Side-chain choices for a minibinder against a PocR domain-containing protein

The target is a PocR domain-containing protein from Rhodospirillales, possibly just one domain of it: MKLTDILPVEIWGAIETEANEKFGLNASVFDDDGKRVTTQKNAENPLCGAIGKSADGQTHICARSHQNISGRAKIGGTPVIGECDAGLIKISVPIFIEDEFMGSFGGCGLLPEGEEIDAFYIGKITGMAEAEIEEMGKGIETISRVKSEEVATFLADAVRGVFSEAQRAAE

The starting design is a 67-residue minibinder: QRFRVKGKFRDIFVPAYARALRFEGFSEELVEDVSRRLSEALADGATVDIEQDDDGESVTIEAEPVN

Predicted starting complex, target first:
Amino acid sequence: MKLTDILPVEIWGAIETEANEKFGLNASVFDDDGKRVTTQKNAENPLCGAIGKSADGQTHICARSHQNISGRAKIGGTPVIGECDAGLIKISVPIFIEDEFMGSFGGCGLLPEGEEIDAFYIGKITGMAEAEIEEMGKGIETISRVKSEEVATFLADAVRGVFSEAQRAAE
Amino acid sequence: QRFRVKGKFRDIFVPAYARALRFEGFSEELVEDVSRRLSEALADGATVDIEQDDDGESVTIEAEPVN
């Protein structure tokens, strides 16, 4: 059973678009293999775009951060709010149908208040100059802890129902 | 635009579709009506076909007669 058996791919896309427009973060739905369910191009900041175009950046920053944070959400059965290896927010909401892990709804691409991007690490992985990285990062919108919790709730509410039986049991 | 939805996913689909309709600018009156009609049509595991018009003013719901 696939996520597209539960909701049409267009509805998954609409959910991504709403989250992107409402909160300004790059929202995406991933299957249980960690692959995006939709093919639509969602808005993202230039720094994340540059990291993703780098093969090493995609592998060692974006994919690694997804595996870590979404793995924690799967194991815990609840949303995780963390930071990707570039220092930007990474939120993952696990999707369970009848206790089967089907994938995750995640969001990234904003800067947690009071934090800085890791320009040194980004440069080490991608080969970009740190000054270039910091210039790209200047336009990245910040997000408060309270707002990040609102995002996690929004993402969880977007797919309600038998979603996250473990979360219900923990209450 | 057309969708086919199984009734066992009613509790996931109906709120997700209502949210999408609101975001597209459908009136609350229409969203509430479509949600109510979908919830009823999807009851007891029934399968429905949904057609949303391109103008964003109507949604047609057809339940499968054998479910």

The site is mostly helical. It brings together the target's N-terminal region, from Met1 to Lys22, and a C-terminal helical stretch from Phe154 to Gln167, with Ile97 contributed by a strand. Nonpolar residues such as Ile6, Leu7, Ile11, Val162 and Phe163 share this surface with acidic ones such as Glu10 and Glu18.

Nothing here is measured: the structures are predictions, and every effect on binding comes from a computed assessment of the interface. Each variant is built on the best design so far, called the incumbent, and substitutions always refer to the binder.

1. F23L makes the design less likely to bind, by the model. The substitution trades an aromatic ring in the binder's first helix for a smaller, branched side chain. Neither the starting design nor this variant can be placed on the target with confidence, so there are no reliable contacts to explain the difference. The starting design remains the incumbent.

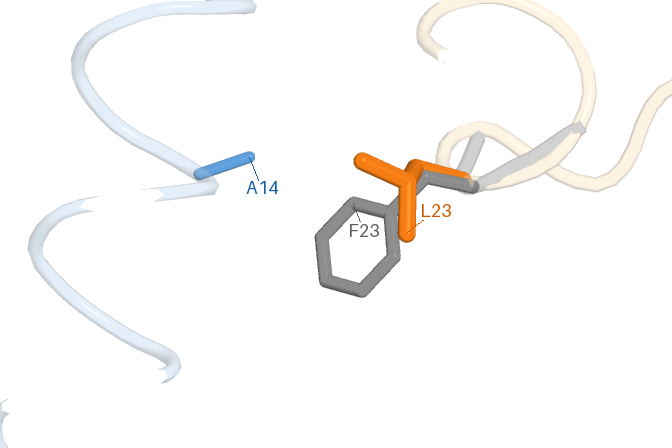
F23L near target Ala14, with the old binder laid onto the new pose; the old side chain is gray, the new one orange and the target's residues blue. The close-ups each come from a single predicted structure, whose polar contacts are dashed; the description keeps to bonds found in a majority of the models.

2. I12Y raises the modelled likelihood of binding, and the variant becomes the incumbent. Where the isoleucine version has no dependable placement, the binder now docks with Tyr12, in its first helix, against target Ile6, Ile97, Val162 and Phe163. These residues come from three separate parts of the target chain. A large aromatic side chain plausibly spans this hydrophobic cluster better than isoleucine can, giving the helix an anchor.

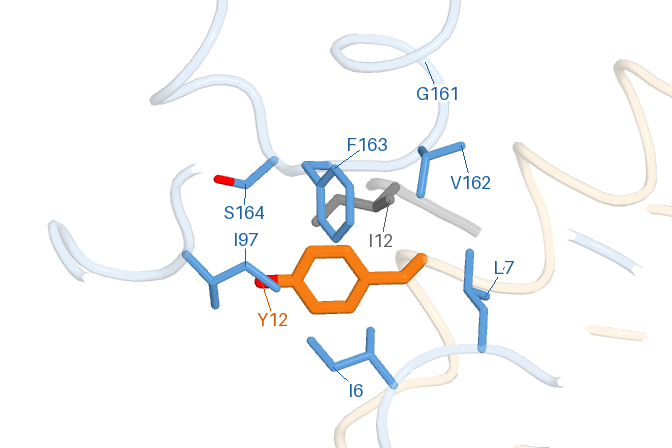
I12Y among target residues including Ile6, Ile97, Val162 and Phe163.

3. F23L, now tried alongside Tyr12, leaves the design far less likely to bind in the model and is dropped. In the incumbent, binder Phe23 lies against target Glu18 and Glu21; with leucine, the whole placement becomes uncertain. Glutamate has methylene groups beneath its charged tip, and a broad ring may cover them in a way that leucine cannot.

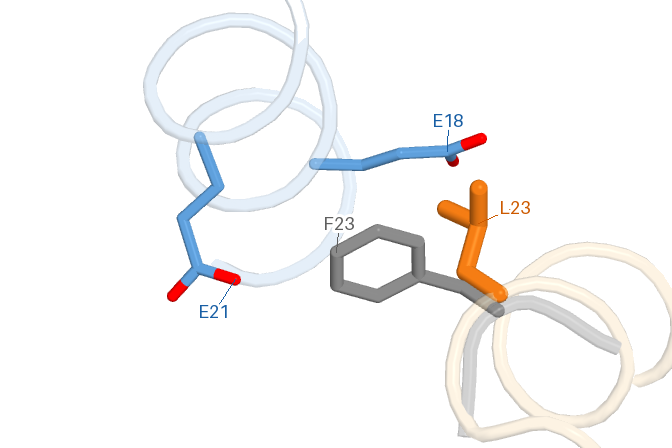
F23L beside target Glu18 and Glu21, with the variant laid onto the earlier design's pose.

4. With Y12L/A16L, predicted binding becomes much less likely, so the incumbent stays. Before the change, binder Tyr12 occupies the hydrophobic cluster and Ala16, a helical turn along, touches target Leu7. Afterward the model finds no trustworthy arrangement. Leucine could be too small at position 12, too bulky at position 16, or both, and the pair does not separate these possibilities.

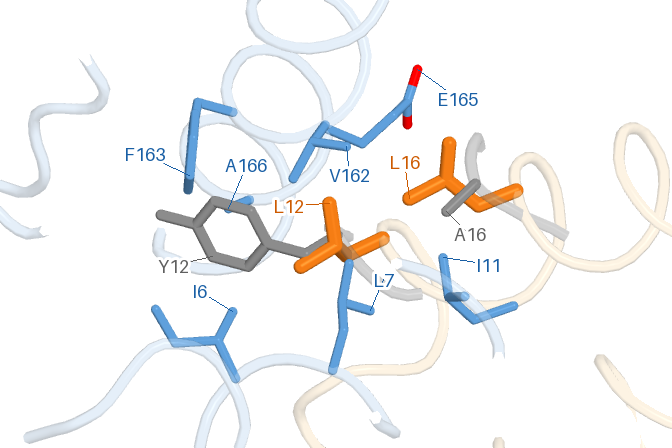
Y12L/A16L with target Ile6, Leu7, Ile11, Val162 and Phe163.

5. D11G/F13L is far less likely to bind, by the model, and is set aside. Both positions are in the binder's first helix, where Asp11 only grazes target Val162 but Phe13 rests against target Leu7, Pro8 and Ile11. The variant has no reliable docking. Losing the ring may weaken that nonpolar contact, while flexible glycine may destabilize the helix, so neither substitution can take the blame alone.

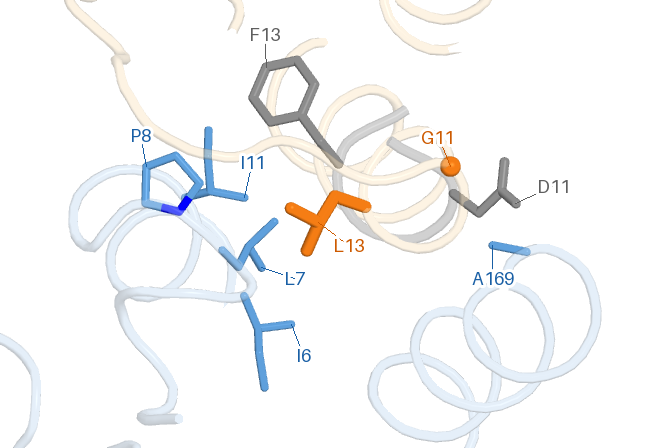
D11G/F13L with target Ile6, Leu7, Pro8, Ile11 and Ala169.

6. F13H/A16Y sharply lowers the computed likelihood of binding, and neither substitution is kept. Binder Phe13 and Ala16 both meet target Leu7 in the incumbent, whereas the variant cannot be positioned with any certainty. Histidine offers a smaller, more polar ring to a greasy patch, and tyrosine needs much more room than alanine's methyl group. Either could disrupt the fit.

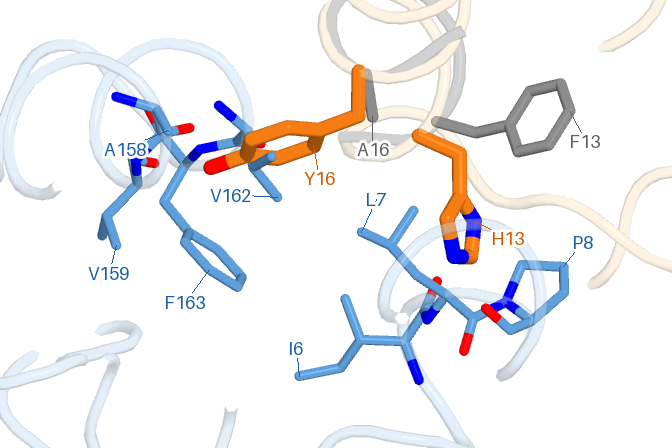
F13H/A16Y laid onto the earlier design's pose, near target Leu7, Pro8, Ala158 and Val162.

7. R4V/P15S is more likely to bind according to the model, and both substitutions carry forward. Position 4, in the binder's first strand, makes only glancing contact with target Pro8 as either arginine or valine. In the first helix, Pro15 just brushes target Gly161, while Ser15 forms a hydrogen bond to that residue's backbone. Replacing proline also restores a backbone NH, which may regularize the helix. Serine offers the more visible explanation, but its effect is not isolated from valine's.

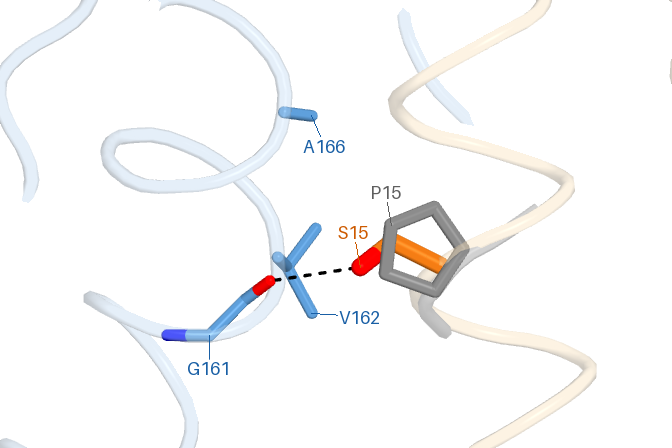
P15S with target Gly161, Val162 and Ala166.

8. Y12F makes binding far less likely in the model, so tyrosine stays. In the current incumbent, binder Tyr12 contacts target Ile6, Ile97, Val162, Phe163, Ala166 and Gln167, and hydrogen-bonds to Gln167. Phenylalanine lacks only the hydroxyl, yet the binder loses its well-defined placement. The ring alone therefore seems insufficient, with the hydroxyl perhaps supplying a polar contact or extra reach that helps seat it.

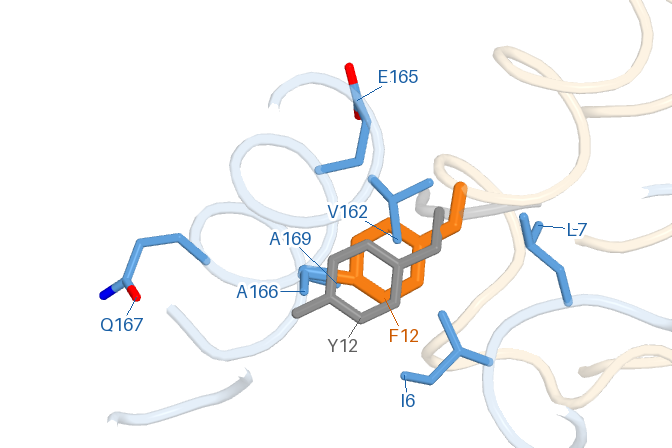
Y12F with target Ile6, Leu7, Val162, Ala166 and Gln167.

9. For Y12A/F13W, the model gives a much lower likelihood of binding, and the incumbent holds. Alanine removes nearly all of the side chain that bridges target Ile6, Ile97 and Phe163, while tryptophan enlarges the ring facing target Leu7, Pro8 and Ile11. No credible complex emerges. Given the Y12F result, losing tyrosine could account for this by itself, so little can be concluded about tryptophan.

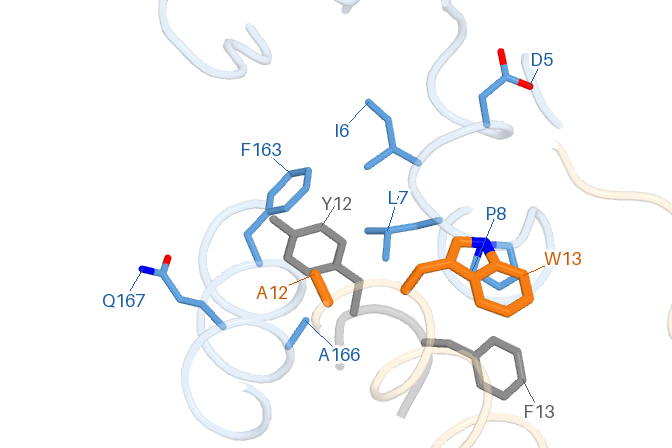
Y12A/F13W with target Ile6, Leu7, Pro8, Phe163 and Gln167.

10. F9N/R19T is predicted to be far less likely to bind and is discarded. In the incumbent, Phe9 reaches from a binder loop to target Met1, Asp5 and Ile6. Arg19, in the binder's first helix, forms a salt bridge with target Glu18 and leans on target Ala158. With short, neutral polar residues at both positions, the docking is unresolved. Lost aromatic packing and lost charge pairing are both reasonable suspects.

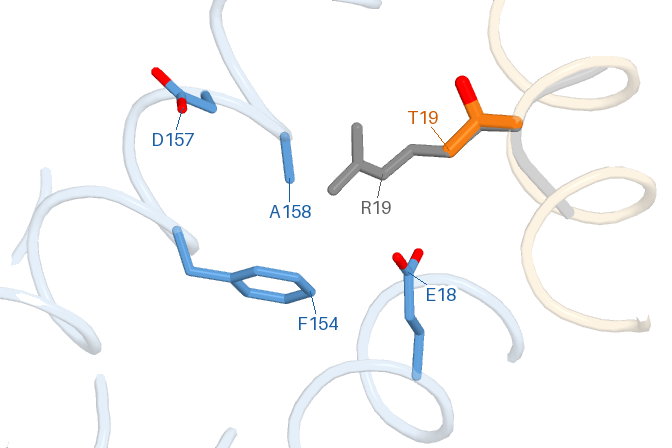
R19T laid onto the earlier design's pose, with target Glu18, Phe154, Asp157 and Ala158.

11. R19L on its own greatly reduces the modelled chance of binding, so arginine is retained. Leucine suits a helix and offers nonpolar surface, but it cannot reproduce the salt bridge to target Glu18, and the model no longer settles on a binding arrangement. This single substitution suggests that arginine's charge, its long reach, or both matter here.

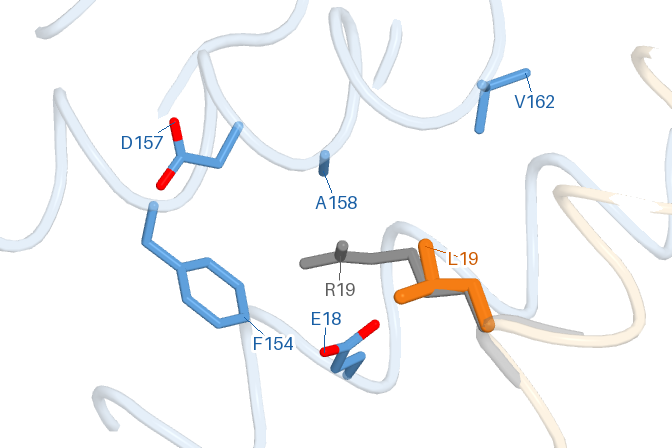
R19L laid onto the earlier design's pose, near target Glu18, Phe154, Ala158 and Val162.

12. D11W produces a design that is much less likely to bind, by the model, and it goes no further. Binder Asp11 makes only marginal contact with target Ala166 and Ala170, yet the tryptophan variant has no dependable placement. Those light contacts do not explain so large an effect. The bulky ring may not fit, or the acidic residue may be helping the N-terminal end of the binder's helix.

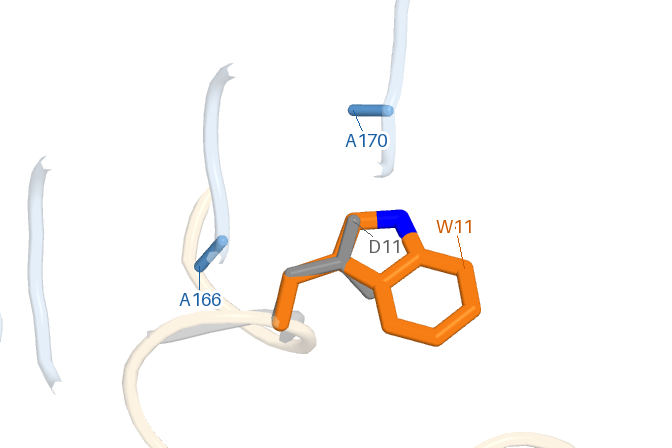
D11W laid onto the earlier design's pose, beside target Ala166 and Ala170.

13. With S15G/Y17W, the computed likelihood of binding falls steeply, leaving the incumbent in place. Binder Ser15 hydrogen-bonds to the backbone of target Gly161, and binder Tyr17 only skims target Ile11; the variant's position is too uncertain to assign contacts. Glycine removes the hydroxyl and favors helices poorly, while tryptophan may disturb packing within the binder. Their separate effects are unknown.

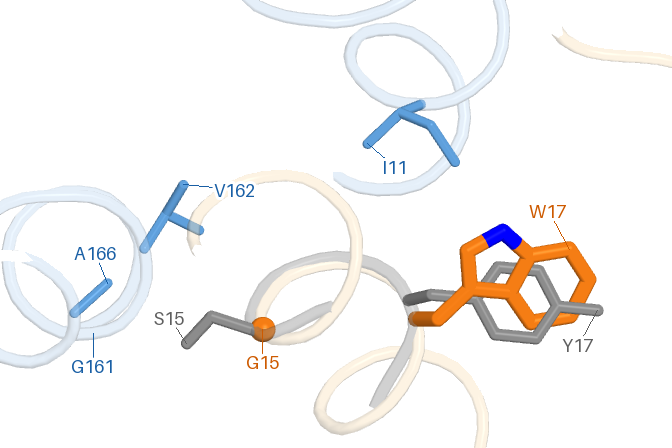
S15G/Y17W laid onto the earlier design's pose, with target Ile11, Gly161, Val162 and Ala166.

14. F13V is far less likely to bind in the model's estimate and is rejected. Without the Phe13 ring against target Leu7, Pro8 and Ile11, the binder has no convincing docked position. Valine is probably too short to cover that patch, and its beta-branching is less favorable in a helix. Being hydrophobic is apparently not enough at this position.

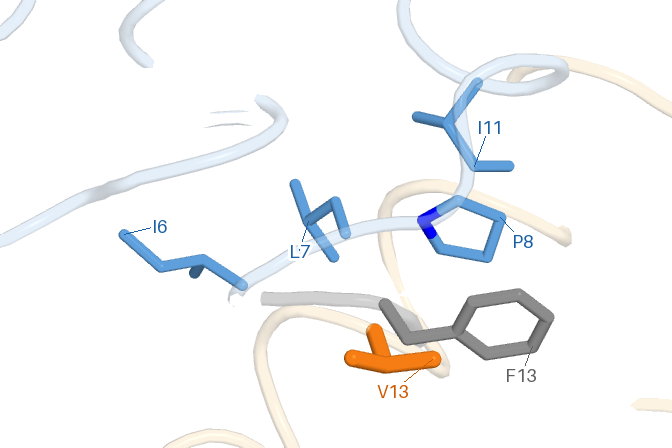
F13V with target Ile6, Leu7, Pro8 and Ile11.

15. F3M/A20L makes binding more likely, by the model, and this variant takes over as incumbent. In the binder's first strand, Met3 keeps phenylalanine's contacts with target Pro8 and Ile11 and adds Glu10. In the first helix, Ala20 scarcely reaches target Ala14, whereas Leu20 nestles against Ile11, Ala14, Ile15 and Glu18. Elsewhere, binder Ala16 picks up target Leu7, binder Phe23 exchanges target Glu21 for Phe154, and binder Ser15 loses its hydrogen bond to target Gly161. Filling unused space at position 20 is an attractive explanation, although methionine may contribute too.

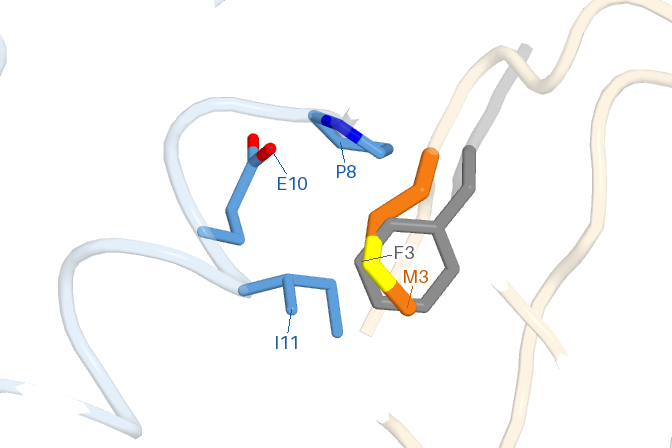
F3M with target Pro8, Glu10 and Ile11.

16. L20F lowers the predicted likelihood of binding, so leucine stays. Although phenylalanine is larger, it contacts only target Ala14, giving up Ile11, Ile15 and Glu18. Binder Phe23 also loses target Phe154. Shape seems to matter more than size here: branched leucine may fit between the target's helical side chains where a flat, rigid ring cannot.

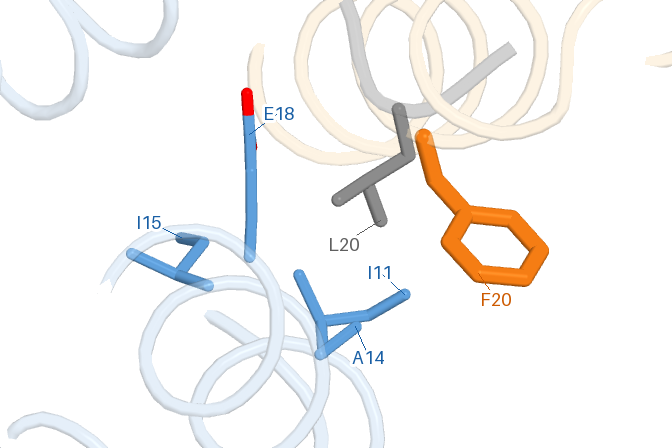
L20F with target Ile11, Ala14, Ile15 and Glu18.

17. The F9L variant is less likely to bind, as modelled, and is not carried forward. Binder Phe9 lies against target Met1, Asp5 and Ile6, while leucine only brushes Asp5 and Ile6. Binder Tyr12 also loses contact with target Ile97. The hydrogen bond from binder Ser15 to target Gly161 returns without making up the difference, which suggests that aromatic coverage of the target's N-terminus is worth more.

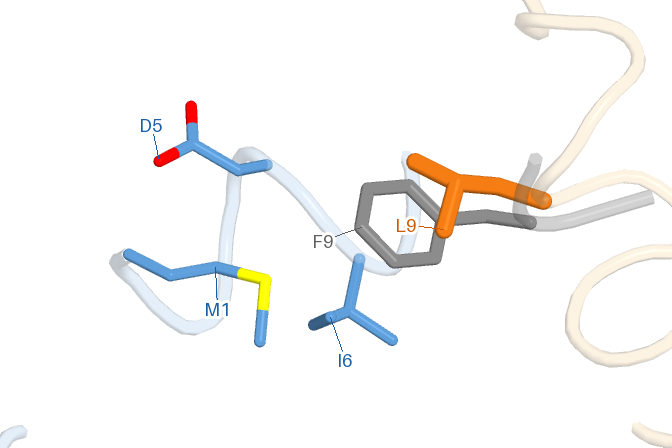
F9L with target Met1, Asp5 and Ile6.

18. F13Y leaves the design far less likely to bind, by the model, and phenylalanine is kept. Tyrosine touches the same target residues, Leu7, Pro8 and Ile11, though binder Ala16 loses its contact with Leu7. That small change hardly accounts for the size of the drop. One possibility is that the hydroxyl enters a nonpolar environment with no hydrogen-bonding partner.

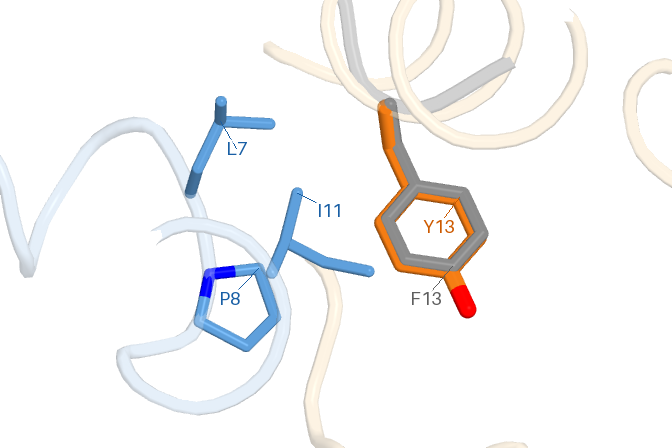
F13Y with target Leu7, Pro8 and Ile11.

The best design overall is variant 15, which carries F3M/R4V/I12Y/P15S/A20L relative to the start. By the model it is far more likely to bind than the starting design, and its interface is predicted with confidence.

Its sequence is: QRMVVKGKFRDYFVSAYARLLRFEGFSEELVEDVSRRLSEALADGATVDIEQDDDGESVTIEAEPVN

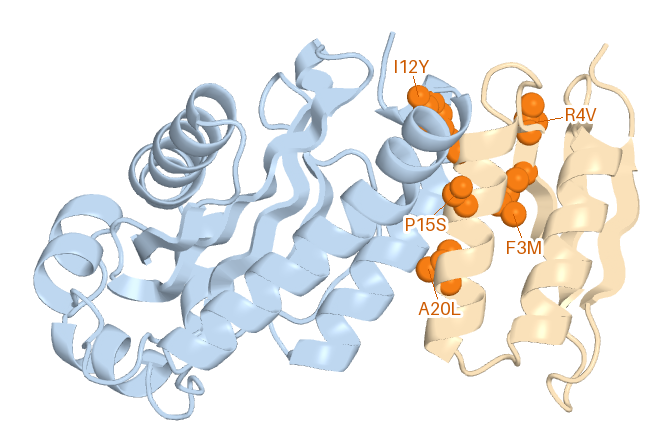
The whole final complex, with the target pale blue, the binder pale orange and the side chains that differ from the start as orange spheres.

For this target, the predictions favor a binder helix with two distinct aromatic anchors. Position 12 prefers tyrosine, which in the final complex meets target Ile6, Ile97, Phe163 and Ala166. Its earlier hydrogen bond to target Gln167 is absent there, so the hydroxyl's exact role remains uncertain. Position 13 prefers phenylalanine against target Leu7, Pro8 and Ile11.

Further along the helix, the model favors Arg19 paired with target Glu18, Leu20 against target Ile11, Ala14 and Ile15, and Phe23 over target Glu18, Lys22 and Phe154. Binder Phe9 covers the target's N-terminus from a loop. Binder Met3, Val4 and Ser15 belong to favorable pairs without being tested singly, and the case for keeping binder Ala16 small also rests on paired substitutions.

The predictions argue against swapping tyrosine and phenylalanine at binder positions 12 and 13, replacing the rings at 9, 13 or 23 with smaller aliphatic side chains, removing the arginine at 19, or introducing a bulky aromatic at 11 or 20.